# Mutating a minibinder against alpha-ribazole phosphatase

The target is alpha-ribazole phosphatase from Bacillales: MARAAVVLRLMRHAKTPMNARKEYLGWTDDAILAQALPVQSYAQHTIIGSDLLRCRQTAAAYFPHATYIKEPRLRELDFGDFEGKTYAQLQHNAAYCAWLDDPYAPVPNGENFADFLQRVYAGFLTNARDKTIIMTHGGVVRALLQRFAPKEHPYWHYSAGHEQVYTLIWQHQQDFEEARRCTYLLEEHIAAKPHMSKKS

The starting minibinder: MREPLDFPVDTPEDLRRALERAKDDPELAARVVNRFILHPGFGDGNFSRVLSEAVERFARHPDPEFAAAMRRLLRR

This is the structural model for those sequences.
Amino acid sequence: MARAAVVLRLMRHAKTPMNARKEYLGWTDDAILAQALPVQSYAQHTIIGSDLLRCRQTAAAYFPHATYIKEPRLRELDFGDFEGKTYAQLQHNAAYCAWLDDPYAPVPNGENFADFLQRVYAGFLTNARDKTIIMTHGGVVRALLQRFAPKEHPYWHYSAGHEQVYTLIWQHQQDFEEARRCTYLLEEHIAAKPHMSKKS
Amino acid sequence: MREPLDFPVDTPEDLRRALERAKDDPELAARVVNRFILHPGFGDGNFSRVLSEAVERFARHPDPEFAAAMRRLLRR
């Protein structure tokens, strides 16, 4: 089997209190919950990720020896006036109801979805290379998978959960350089046990 | 302005019930799908699988207007 030219991974930050409360969380800089985050065996990857605290905290726990490069274009959608609110709090809000009817509708004091996609793709294309881990947010993982997974699927096809790792494999360097879909996609669960160095 | 969805819309079981309720109502089906696509806990549950199965089934619905509406959601 021919060696893959480019291998990279997409990951979502660990759970925060706002996630647990089912509140919209975009640019609000919520910290992760106190939780077990075992060291992972993807050692020596460069980490490129959102500059928001929850992504940096997650990466520091999973990959304590990796270099983290901040890329603000990998932030979650800015939910503007919806930040920190639940469905129950928003269900009678006219702008929220319009957004439920059309996710491309304006988010007051927030970010429209088309601009979100544009900046996410630009941030990815600028930084991604072989042996990169992309530490980011649920909406960003879904956007990148919709664009780059081997088969075309809708934005919501992949869960992009807190414990999922998506490995994108380009068999040929030119396909990656031309921003084509990857050759293979592997969906994995984060390892539950810490990665430990072998004893000599 | 559309009225709020007047039934539970928070869990994967709520999603299944809402989709069954909407099986012959393309406007309601689209609102239910969008509610769960935009759910802040989307990645925590089994929403993606439940949605995929339902939207694919609805895209094959014998009413051509209903099927067309669901195909548009498959492109999102």

Nothing here was measured: every structure and effect on binding is a computed prediction.

## Round 1: R76T

The bottom line on R76T is improved predicted binding. At the binder's C-terminus, threonine keeps the backbone hydrogen bond to target Y155 but loses the one to Q146, so the contacts don't explain the gain. This becomes the working design.

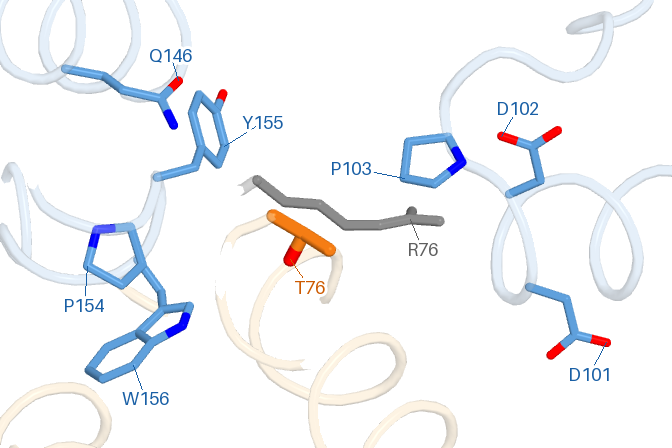
R76T near target Q146, Y155 and W156, with the old side chain gray, the new one orange and target residues blue. These views use one predicted model apiece and draw its polar contacts as dashes; the text follows the consensus of the predictions, so the two can differ.

## Round 2: E27V

Versus the working design, E27V is predicted to bind worse. Neither side chain at this helix 2 position holds a target contact. The cost may be indirect, since binder R35 loses its salt bridge to target D101. E27 stays.

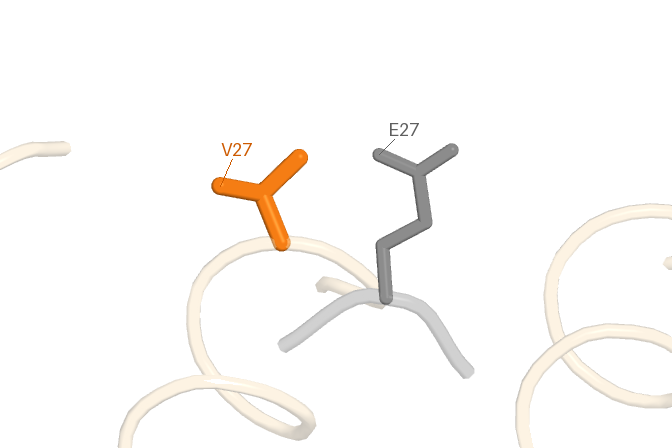
E27V, with no target residue close enough to draw.

## Round 3: F42Y

F42Y undermines the modelled interaction. In the loop between binder helices 2 and 3, tyrosine lies against target R142 and W156 as phenylalanine does, and adds a hydrogen bond to the W156 backbone. Binder L74 loses its own bond to W156, perhaps offsetting that. F42 stays.

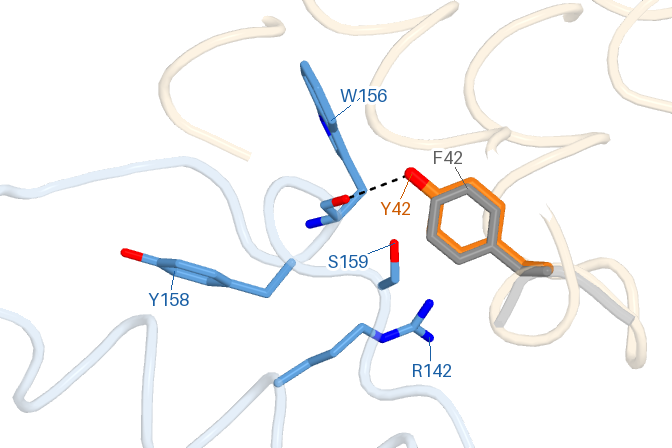
F42Y beside target R142 and W156.

## Round 4: D44E

D44E appears detrimental to predicted binding. In the same loop, aspartate pairs with target K22, while the longer glutamate also reaches K15 and H162. However, binder R31 and R35 lose their salt bridges to target D101, which may outweigh the gain. D44 stays.

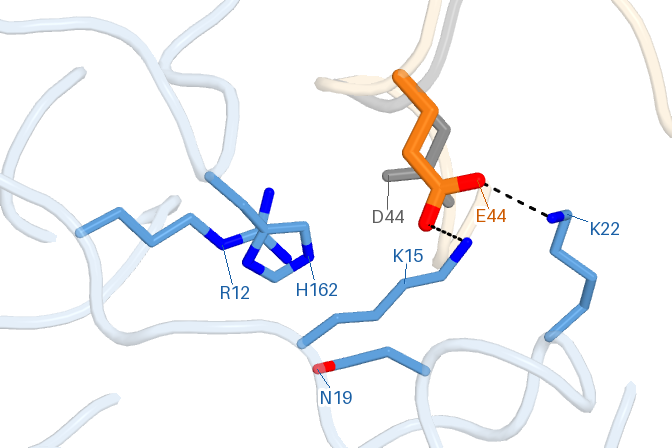
D44E with target K15, K22 and H162.

## Round 5: F42P

With F42P, predicted association is strongly disfavored relative to the working design. Proline gives up target R142 and W156, touching K22 instead, and the binder shifts position. Losing the aromatic ring and constraining the loop could both contribute. The mutation is dropped.

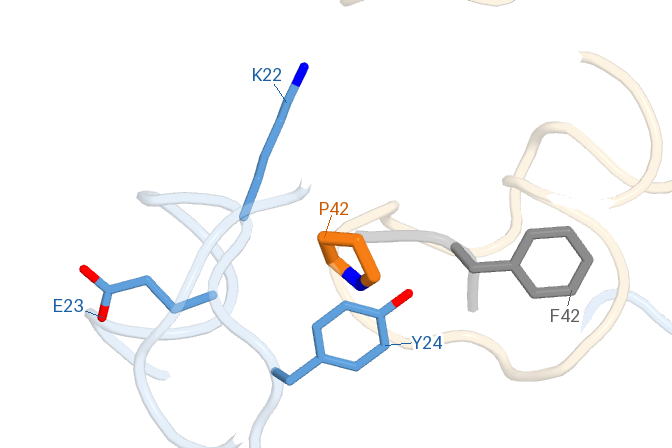
F42P near target K22, E23 and Y24, with the old binder laid onto the new pose.

## Round 6: S48V

The bottom line on S48V is unaffected predicted binding. In helix 3, serine's hydrogen bond to target S159 gives way to valine's nonpolar contact with H157 and S159, apparently an even trade. S48 stays.

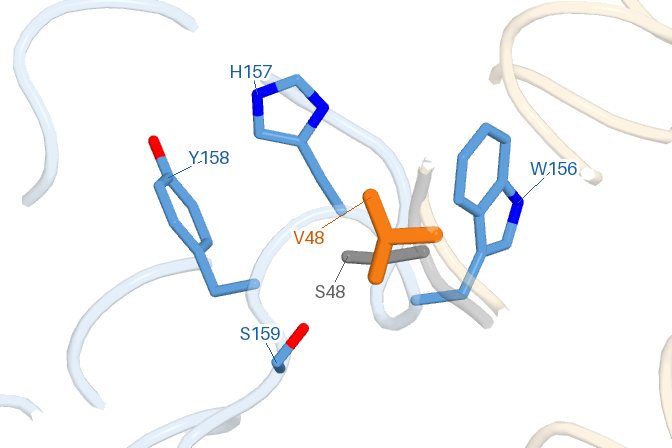
S48V beside target H157 and S159.

## Round 7: V50I/S52T/T76Q

Versus the working design, V50I/S52T/T76Q is expected to bind better. In helix 3, position 50 stays clear of the target, and T52 only grazes target W156 and H157, as serine did. Q76 switches the terminal backbone hydrogen bond from target Y155 to Q146. No single mutation can take the credit, and all three carry forward.

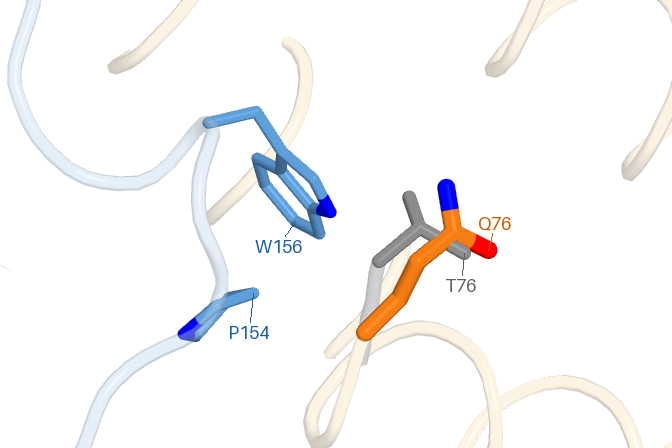
T76Q near target P154 and W156.

## Round 8: S48A

S48A leaves the modelled interaction undisturbed. Serine now hydrogen bonds to the backbone of target W156 and H157, which alanine merely brushes. Meanwhile, binder R35 regains its salt bridge to target D101. The hydroxyl seems dispensable, but S48 stays for this round.

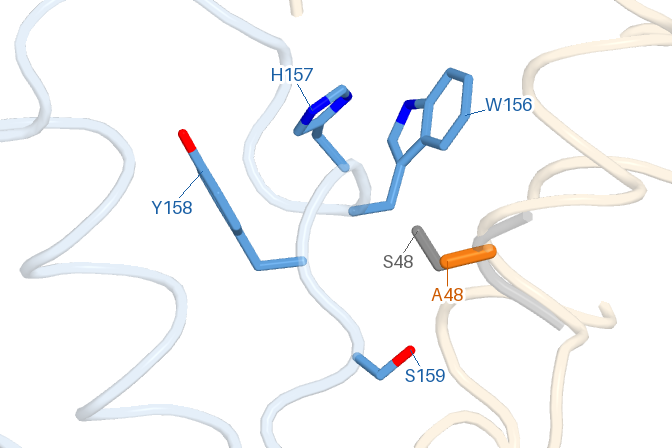
S48A beside target W156, H157 and S159.

## Round 9: R2N/D44E

R2N/D44E appears detrimental to predicted binding. Near the binder's N-terminus, neutral asparagine cannot keep R2's salt bridge to target D101. E44 exchanges a hydrogen bond to target H162 for looser nonpolar contact there and a salt bridge to K15. Either mutation could be responsible, and both are dropped.

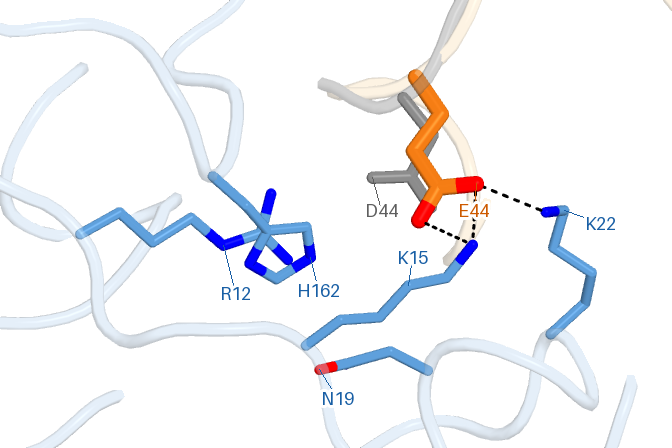
D44E with target K15, K22 and H162.

## Round 10: L38I

For the binder carrying L38I, predicted association is less favorable than for the working design. In helix 2, leucine nestles against target W99, L100 and P103. Isoleucine keeps the backbone hydrogen bond to target Y24 but misses P103, suggesting that its earlier branch point fits this hydrophobic patch less well. L38 stays.

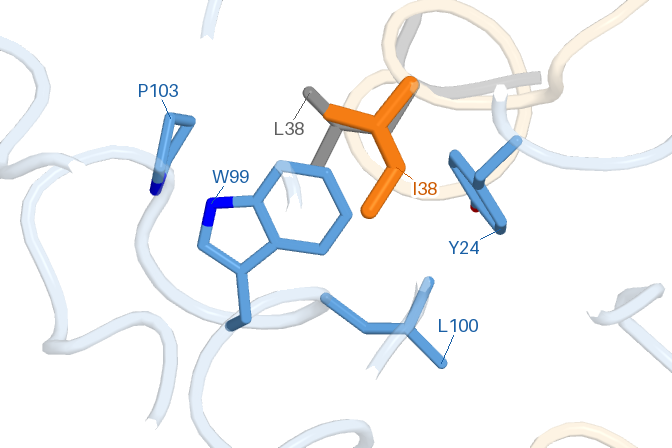
L38I among target Y24, W99, L100 and P103.

## Round 11: L74R

For L74R, the bottom line is little change in predicted binding. Leucine in helix 4 rests against target W156, whereas arginine only skims it and P154. Binder R35 regains target L100 and D101, which may compensate. L74 stays.

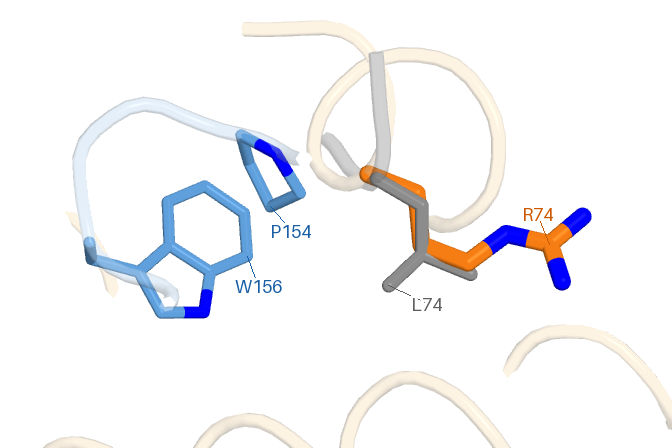
L74R near target P154 and W156.

## Round 12: L38F/H39Y/T52R

L38F/H39Y/T52R is predicted to bind about as well as the working design. F38 trades target L100 for Y155, and Y39 keeps histidine's contact with target K22. The long R52 lies along target W156 and H157, hydrogen bonding to the latter's backbone. Gains and losses may cancel, and none of these is kept.

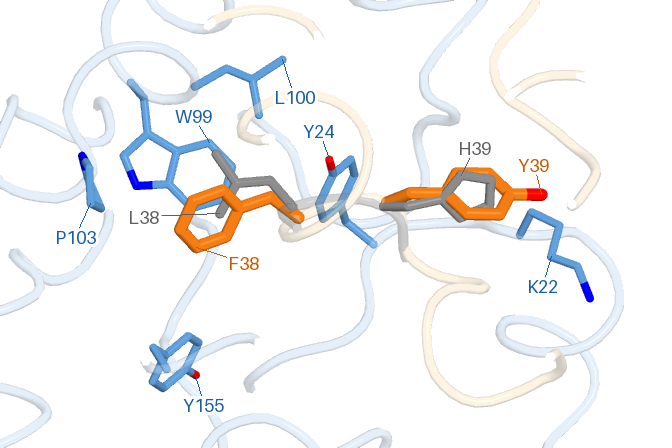
L38F/H39Y with target K22, W99, L100, P103 and Y155.

## Round 13: F7I/S48A

F7I/S48A reinforces the modelled interaction. In the N-terminal loop, F7 has no lasting target contact, but I7 makes a backbone hydrogen bond to target Y87. A48 gives up serine's hydrogen bonds and settles against target S159. S48A alone was neutral on this same design, which points to F7I, by itself or in combination. Both carry forward.

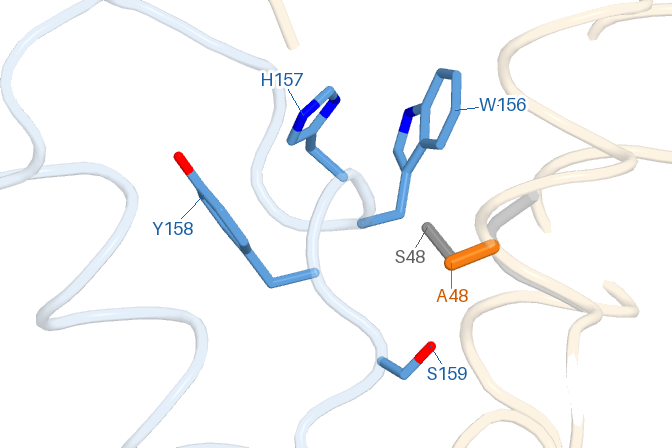
S48A beside target W156, H157 and S159.

## Round 14: D44E

On this background, D44E appears inconsequential for predicted binding. Aspartate sits at the fringe of target K15, K22 and H162, while glutamate forms salt bridges to both lysines. Such pairs may gain little if water solvates the charges just as well. D44 stays.

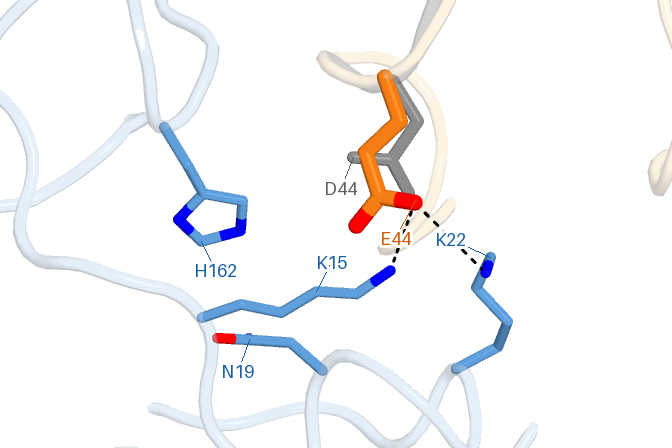
D44E with target K15, K22 and H162.

## Round 15: F42Y/D44E

With F42Y/D44E, predicted association is on par with the working design. Y42 loses target R142 but stays against W156 and hydrogen bonds to its backbone, while E44 again pairs with target K15 and K22. Tyrosine seems tolerated here, unlike in round 3, but neither mutation is kept.

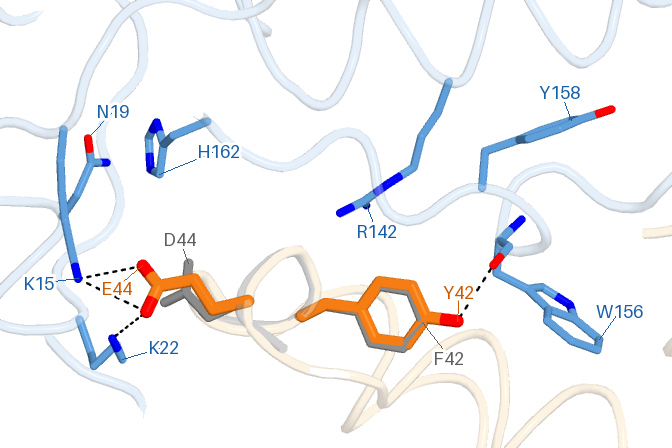
F42Y/D44E with target K15, K22, R142 and W156.

## Round 16: L38Y/F42T

The bottom line on L38Y/F42T is much poorer predicted binding. Y38 trades target L100 for Y155, while the small T42 loses target W156 and scarcely reaches R142. The echo of F42P suggests that the missing ring matters, though Y38 may share the blame. Both are dropped.

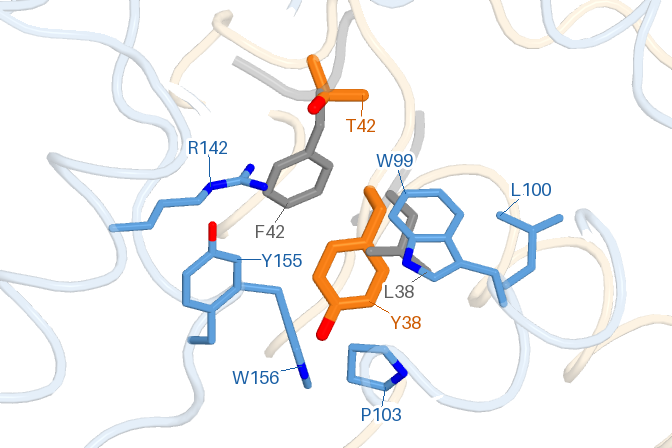
L38Y/F42T with target W99, L100, P103, R142, Y155 and W156.

## Round 17: I37A

Versus the working design, I37A is predicted to bind better. Isoleucine in helix 2 touches target W156. Alanine keeps that contact and adds target Y155 and a backbone hydrogen bond to R142. Binder N34 and L38 also reach Y155, so the smaller side chain probably lets the helix sit closer. I37A is kept.

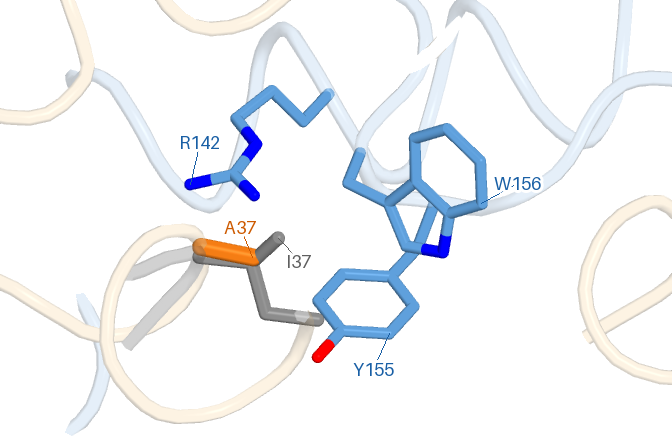
I37A beside target R142, Y155 and W156.

## The final design

The best design carries F7I/I37A/S48A/V50I/S52T/R76Q and is predicted to bind far better than the start, with a confidently modelled interface.

Its sequence: MREPLDIPVDTPEDLRRALERAKDDPELAARVVNRFALHPGFGDGNFARILTEAVERFARHPDPEFAAAMRRLLRQ

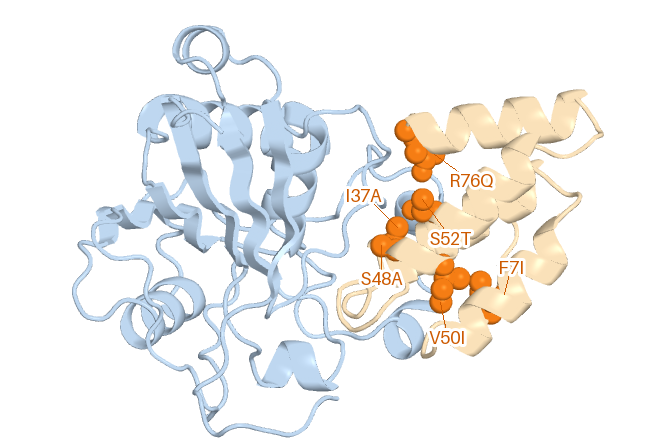
The final complex, with the target pale blue, the binder pale orange and side chains that differ from the start as orange spheres.

## What this target wants

The predictions favor a nonpolar surface around target W156, supplied by binder V33, A37, F42, L51, V55 and L74. Position 42 does best with an aromatic ring, preferably phenylalanine, and position 37 with small alanine rather than isoleucine. Leucine suits binder position 38, where it spans target W99, L100 and P103.

Around this core, binder R31 and R35 provide positive charge for target D101, and binder H39 and P40 cover the target's K22 loop. Backbone hydrogen bonds tie binder I7 to target Y87 and binder Q76 to target Q146. Binder position 48 tolerates serine, alanine or valine, and position 74 accepts arginine.

The predictions argue against proline and probably threonine at binder position 42, isoleucine at 38, and valine at 27, even though that position makes no steady target contact. Lengthening binder D44 to glutamate adds salt bridges to the target's lysines but never improves predicted binding.